A Minibinder for a Putative 3-Methyladenine DNA Glycosylase

The starting design is a 63-residue minibinder that meets its target, a putative 3-methyladenine DNA glycosylase from the Terrabacteria group, through loops and strands. All structures and outcomes described here are model predictions, untested by experiment.

Target sequence: MTVLKKSFYLKDTLDVARELLGCVLCRRINDEILRGVIVETEAYTQDDPACHAYKGITERSKVMFEDGGISYVYFIYGMHFCFNAVTEKKNHGCAVLIRALEPLDKSLKTNGPSRLCKAFSITKDLNGIDITTNKSDIWIEKGFKPDNITSAKRIGIKEGADYMRRFYIEGNKWVSKK

Starting binder sequence: QIVDDEPPYKLLGTYEDKDGIKYNIYYDPEDPDDPIYPAQPIADPEDVKYINLEELKDLKLIQ

The predicted pose of the binder on its target:
Amino acid sequence: MTVLKKSFYLKDTLDVARELLGCVLCRRINDEILRGVIVETEAYTQDDPACHAYKGITERSKVMFEDGGISYVYFIYGMHFCFNAVTEKKNHGCAVLIRALEPLDKSLKTNGPSRLCKAFSITKDLNGIDITTNKSDIWIEKGFKPDNITSAKRIGIKEGADYMRRFYIEGNKWVSKK
Amino acid sequence: QIVDDEPPYKLLGTYEDKDGIKYNIYYDPEDPDDPIYPAQPIADPEDVKYINLEELKDLKLIQ
């Protein structure tokens, strides 16, 4: 299986968000590797008021300003983690949120951004990790190119709510909201 | 507010591990058969861990 290299993440964030659909998120826990097909993503760029990097570099957002190909995991609403892939070149605060997976192990509940983090044991210990190598505990592998992708409004944001920057595989039952 | 689709966790109880670290442990009332429990340390609330039933049974219920 081919690990997505740094050059994949250095592309335009909206392109990365669409092209991640059908790719496989891999999570190593001890001797086990969990796998899920990415079926729903959201794009966040620095010029976007919904992006954590909109107001520039902070302790929270500084990871987003590195070269693409690292993880950005953040804690929100007292109990939840969200997993993002940082995109574009250094000094451009951009990322793709992974919102849902179709899991290889069908007993896992991965139809939402916090649910997939719980199922894959993704916590802030995985923030700022190189995801371009399978020597890490989290990475993404090339998958298939979906036949049909839907663009939609992003979920749970106030500003920029009309931007069509949520992408998902049409008809896939693991998509968190249709 | 990107988390309005998130599970509405409820407190299962407060537990203590063998090292004396205390956790609030939660469950998802909309999926009560989910075998994975968020465990939130009282002293470091952002250091949430995900534990299974076997790990939960190794903790001492204190509340």
């Amino acid at each position: 299986m081919t690990v997505l290299k740094k050059s994949f993440y250095l592309k335009d964030t909206l392109d990365v968000a669409r092209e991640l659909l059908g790719c496989v998120l891999c999570r190593r826990i001890n001797d086990e590797i969990l796998r899920g097909v990415i079926v729903e993503t959201e794009a966040y760029t620095q010029d976007d008021p919904a992006c954590h990097a909109y107001k520039g570099i902070t302790e929270r957002s500084k990871v987003m300003f590195e070269d693409g190909g690292i993880s950005y995991v953040y804690f929100i609403y007292g109990m939840h983690f969200c997993f993002n892939a940082v995109t574009e070149k250094k000094n451009h605060g951009c990322a793709v949120l992974i919102r849902a997976l179709e899991p290889l192990d069908k007993s896992l509940k991965t139809n939402g951004p916090s649910r997939l983090c719980k199922a894959f044991s993704i916590t802030k210990d995985l923030n700022g990790i190189d995801i371009t190598t399978n020597k890490s505990d989290i990475w993404i592998e090339k998958g298939f190119k979906p036949d049909n992708i839907t663009s939609a409004k992003r979920i749970g944001i106030k500003e920029g709510a009309d931007y069509m920057r949520r992408f998902y595989i049409e008809g896939n039952k693991w998509v968190s909201k249709k | 507010q990107i988390v309005d689709d998130e599970p509405p966790y409820k407190l299962l109880g407060t537990y203590e591990d063998k090292d004396g670290i205390k956790y609030n442990i939660y469950y998802d009332p909309e999926d009560p058969d989910d075998p994975i429990y968020p465990a939130q340390p009282i002293a470091d609330p952002e250091d949430v861990k995900y534990i299974n039933l076997e790990e939960l049974k190794d903790l001492k219920l204190i509340q």

The binder's first three residues lie against target Y74, I76, Y77 and L97. Binder Y9, Y26, P38 and Q40 gather around target M79, while V48 and Y50 rest on target F81. Binder D31 and D34 form salt bridges with target K109 and K118, respectively. Each variant is made from, and compared with, the best design so far, called the template. Replacements always refer to the binder.

1. In terms of predicted binding, I36V/Y50V is a large step backward from the template. No reliable pose emerges. In the template, loop residue I36 leans on target K118, and Y50, in the fourth strand, spans target F81, C117, K118, S121 and T123. Both replacements shrink a side chain beside K118 and probably leave less surface covered, but their effects cannot be separated.

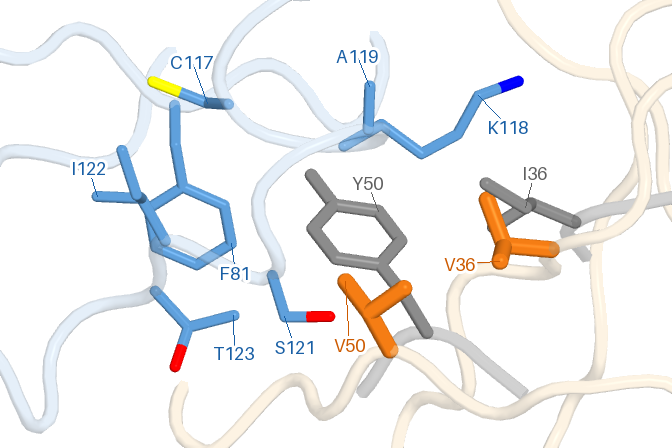
Y50V and I36V near target F81, C117, K118, S121 and T123, with old side chains in gray, new ones in orange and target residues in blue. Dashes in these pictures mark polar contacts in a single prediction; the description keeps to bonds found in a majority of the models.

2. For P38Y/P45F, the computation gives much weaker binding. The model cannot place this variant with confidence. Binder P38, in the third strand, normally fits against target M79 and K118, whereas loop residue P45 only grazes target F75. Large rings may crowd the interface, and removing two prolines may loosen the backbone.

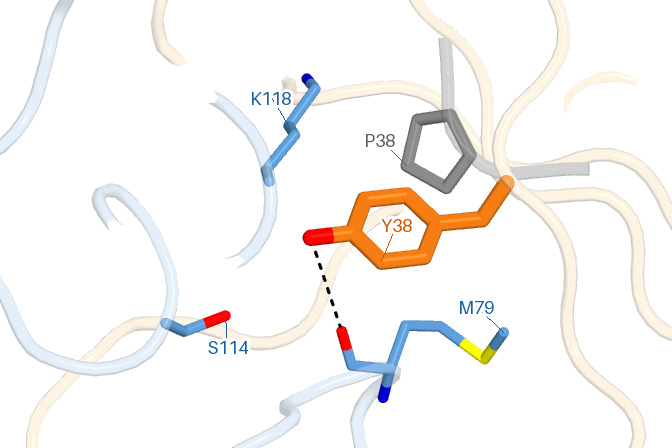
P38Y beside target M79, S114 and K118.

3. The I2E/Y50F variant brings no real predicted gain or loss. Near the binder's amino terminus, I2 gives up its packing on target Y74 and L97, and the glutamate instead hydrogen-bonds to Y77 and touches G156. Binder Q1 gains hydrogen bonds to target Y44 and H52, while F50 keeps all the tyrosine's partners except C117. New polar contacts may offset the lost packing.

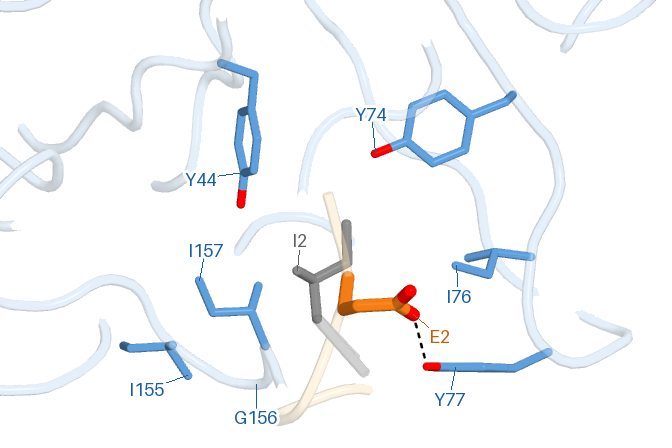
I2E with target Y44, Y74, I76, Y77 and G156.

4. As modelled, Y50H is a severe setback for binding. It yields no dependable pose, and here position 50 alone is responsible. Histidine is aromatic but smaller and more polar than tyrosine, so it probably makes a poor cover for target F81 and the hydrocarbon stem of K118.

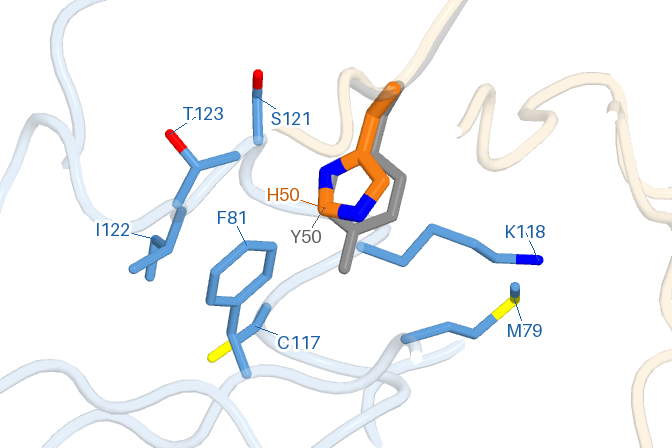
Y50H among target F81, C117, K118, S121 and T123.

5. Computed binding is far weaker with Y50I. Again the binder finds no convincing placement. Isoleucine is hydrophobic and suits a strand, but it is short and branched, and presumably cannot span the patch from target F81 to T123 as a flat ring does. Hydrophobicity alone appears insufficient.

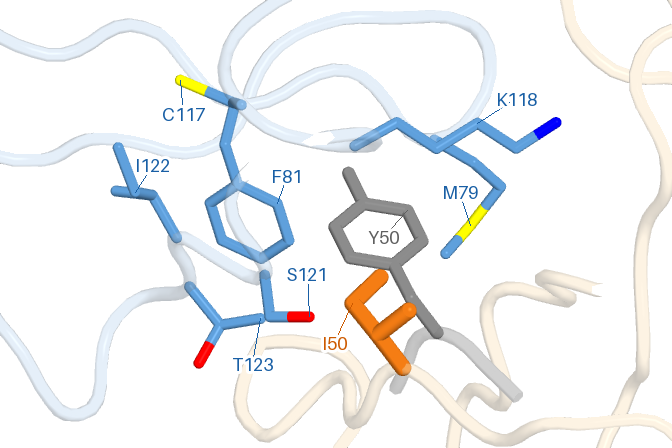
Y50I facing target F81, C117, K118, S121 and T123.

6. The Y50F variant is expected to bind about as well as the template. Phenylalanine retains target F81, K118, S121 and T123, losing only C117. Elsewhere, binder V3 moves from target I76 and Y77 to P113. Set beside histidine and isoleucine, this suggests that the six-membered aromatic ring matters and the hydroxyl is dispensable.

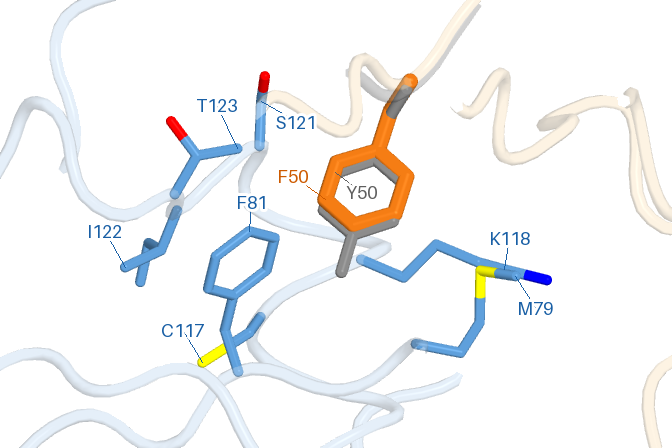
Y50F with target F81, C117, K118, S121 and T123.

7. For predicted binding, I2K is neither an advance nor a retreat. The isoleucine's packing on target Y74 and L97 disappears, and lysine merely brushes Y77 and G156. That packing seems to contribute little in this template, perhaps because the end of the chain rearranges easily.

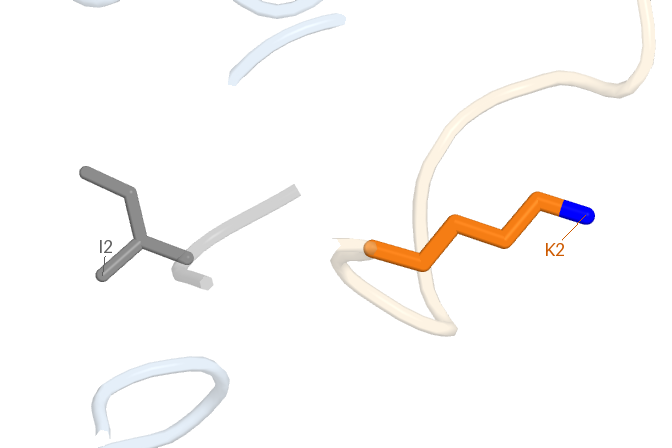
I2K, with the old binder laid onto the new pose and no target residue near enough to be drawn.

8. The calculation for E46G/Y50L gives much weaker binding. No trustworthy complex results. Glycine removes the loop side chain that lay on target F75, and leucine removes the ring at position 50. The latter fits the pattern seen with isoleucine, although a more flexible loop could also contribute.

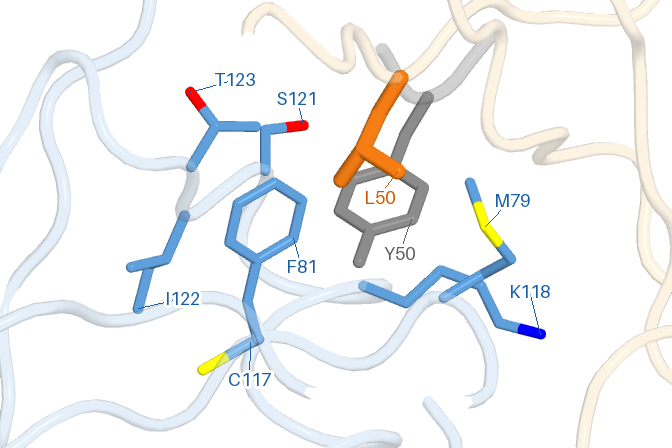
Y50L near target F81, C117, K118, S121 and T123.

9. The Y26L/Q40K variant is predicted to bind less well and is dropped. In the second strand, L26 still touches target M79, as the tyrosine did. In the third, K40 keeps the glutamine's hydrogen bond to the target G78 backbone but loses its packing on M79. Small gains at target K109 and K118 accompany the loss of binder V3's contact with I76. Thinner coverage of M79 may be the cost, or added positive charge against a lysine-rich site.

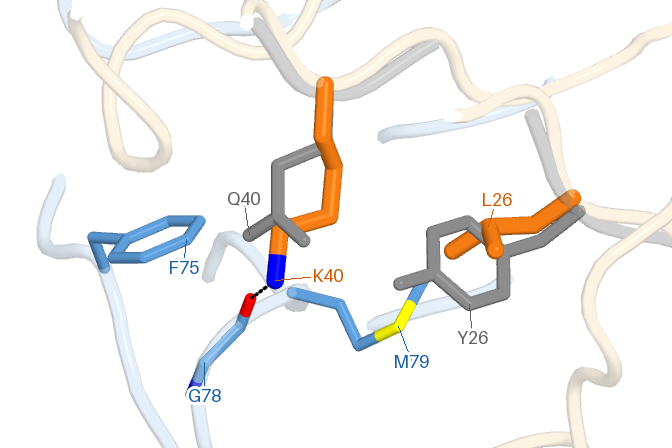
Q40K and Y26L around target F75, G78 and M79.

10. In modelled binding, D4E stands level with the template. Aspartate in this amino-terminal loop hardly reaches target I155 and G156, whereas the longer glutamate forms a salt bridge with K177. Minor contacts elsewhere come and go. An ion pair with a lysine at the target's very end probably gains little over leaving both charges in water.

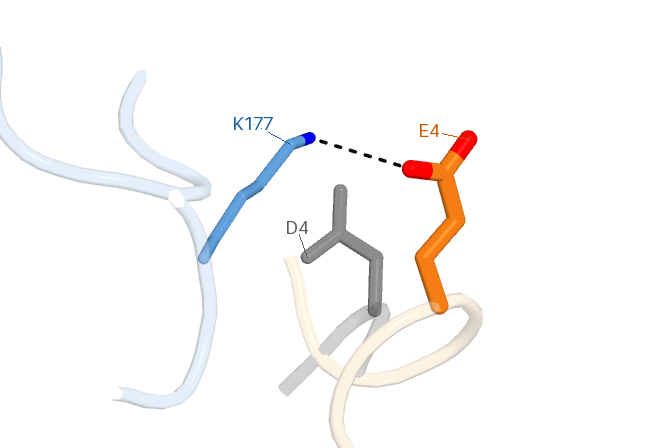
D4E and target K177, with the old binder laid onto the new pose.

11. Weaker binding is computed for Y9L. The loop tyrosine touches target M79, H80 and K118, but leucine reaches only M79. A new backbone hydrogen bond from binder V3 to target Y77 apparently does not compensate. The ring's value seems to lie in bridging several target residues at once.

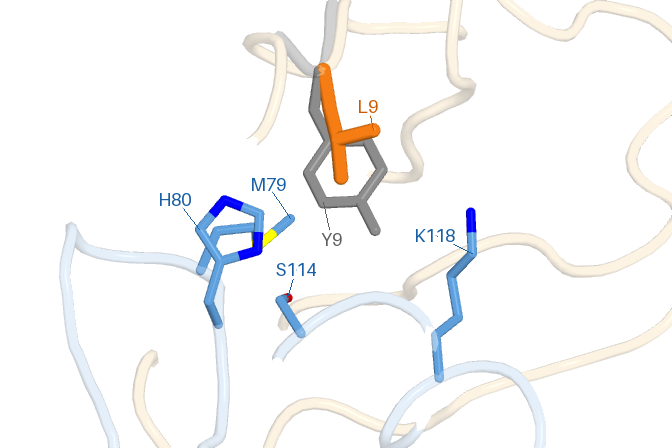
Y9L beside target M79, H80, S114 and K118.

12. The D5E/Y26D variant is predicted to bind far better and becomes the template. The pose shifts. Binder D5 had a backbone hydrogen bond to target R115, whereas E5 lies along M79 and I155 and forms a salt bridge with R99. Position 26 exchanges packing on M79 for a hydrogen bond to target H80. Binder Q1 gains hydrogen bonds to target Y44 and H52, and I2 meets P113, while V3 leaves I76 and Y77 and E6 leaves H80. Extra acidity plausibly suits this basic surface, but neither replacement can be credited alone.

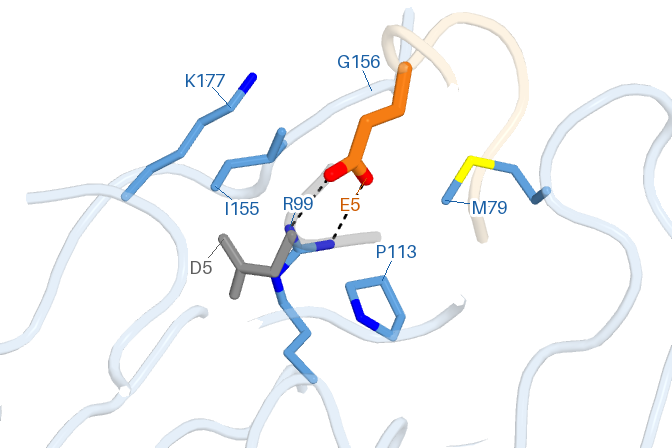
D5E with target M79, R99, I155 and G156, the old binder laid onto the new pose.

13. Relative to the new template, D31Y/Y50Q is a major step back in expected binding. The model settles on no firm pose. Tyrosine removes a loop carboxylate that lay against target K109, and glutamine removes the ring that now covers target C117, K118, S121 and T123. The earlier results at position 50 make the ring a likely cause, though the lost charge may also matter.

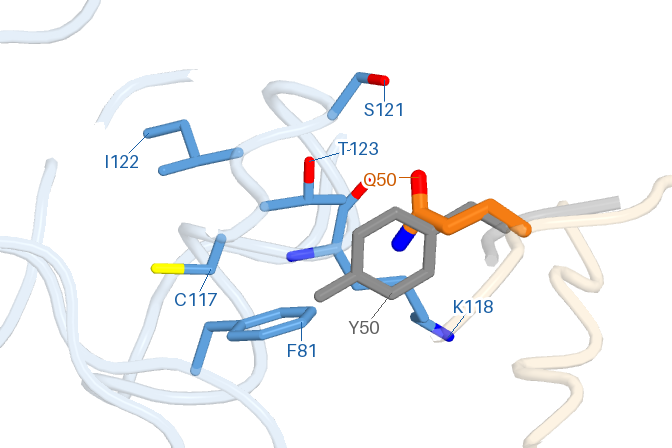
Y50Q near target C117, K118, S121 and T123, with the variant laid onto the earlier design's pose.

14. The computation gives tighter binding for D34E, which is carried forward. Loop residue D34 had a salt bridge with target K118, yet E34 makes no lasting target contact. Binder D31 takes over that bridge, leaving target K109, and E30 loses a backbone hydrogen bond to K109. Binder P7 gains packing on target M79. The benefit may come from this rearrangement, since the new side chain's own contacts do not explain it.

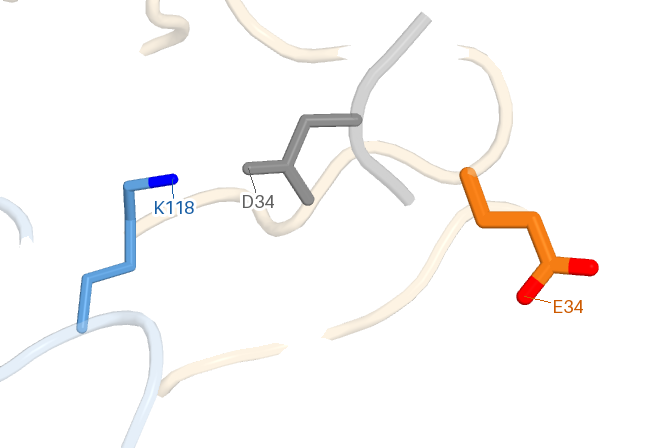
D34E and target K118.

15. The D28W variant is expected to bind much worse and is set aside. It has no well-defined pose. In the template, this loop aspartate pairs with target R115. Tryptophan removes the charge and adds a bulky ring system, either of which could disturb the fit against the target helix.

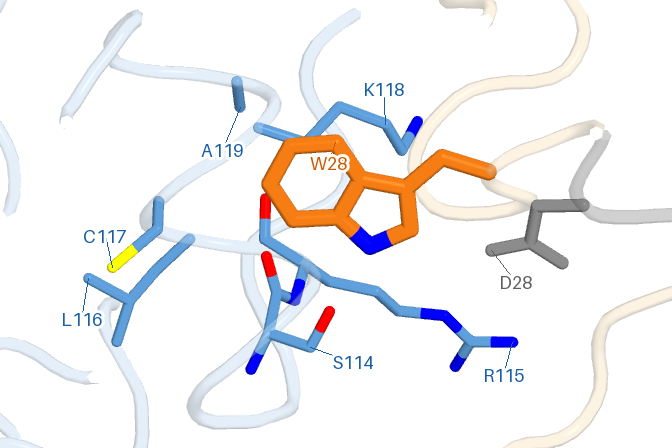
D28W by target S114, R115 and K118, with the variant laid onto the earlier design's pose.

16. In terms of predicted binding, E5D/P38A falls far behind the template. D5 keeps the salt bridge with target R99 and the contact with I155 but no longer reaches M79. A38 scarcely touches target H80, where proline packed on both H80 and K118. Hydrogen bonds from binder I2 to target Y74 and from Y9 to S114 vanish, as does P8's packing on S114, although Q1 and Y9 gain contacts with target N84 and M79. Lost packing is a plausible cause, with the share of each replacement unknown.

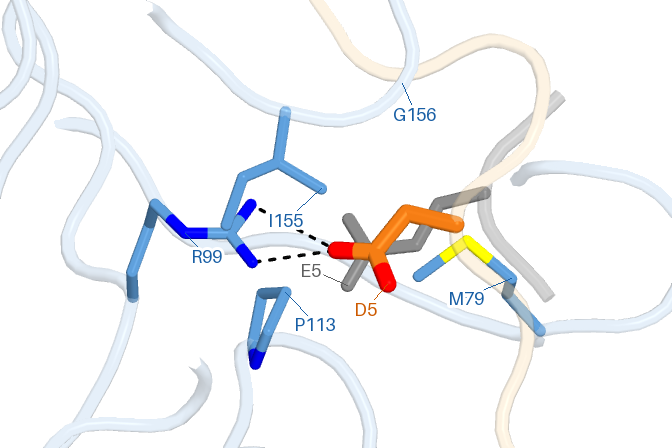
E5D with target M79, R99, I155 and G156.

The best design overall is D5E/Y26D/D34E, with a confidently modelled interface and much stronger predicted binding than the starting design.

Final binder sequence: QIVDEEPPYKLLGTYEDKDGIKYNIDYDPEDPDEPIYPAQPIADPEDVKYINLEELKDLKLIQ

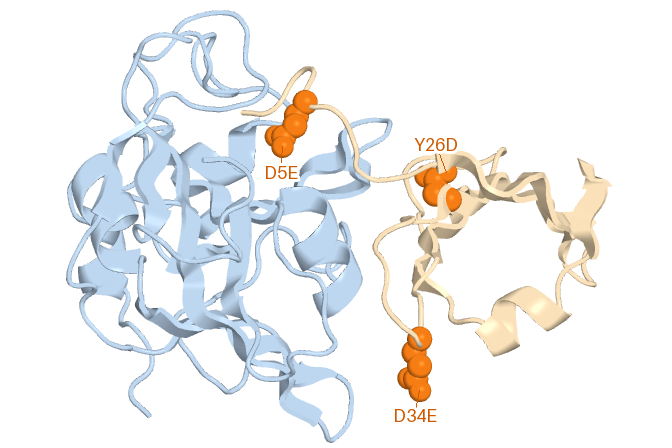
The whole final complex, with the target in pale blue, the binder in pale orange and side chains that differ from the start as orange spheres.

The predictions favor a binder that combines aromatic packing with well-placed acids. Position 50 needs a six-membered aromatic ring against target K118, S121 and T123, with tyrosine and phenylalanine equivalent where compared. Position 9 prefers tyrosine to leucine, and in the final design it reaches target H80, S114 and K118. Proline is the safest choice at 38, although it was only replaced alongside other changes.

Among the acids, the favored arrangement pairs binder E5 with target R99, D26 with H80, D28 with R115, E30 with K109 and R115, and D31 with K118, with glutamate at 34 apparently helping indirectly. Positions 2 and 4 tolerated the replacements tried in the starting pose. The predictions argue against aliphatic or smaller polar residues at 50, tryptophan at 28 and shortening 5 and 38 together, and they give no reason to expect tighter binding from an extra salt bridge alone.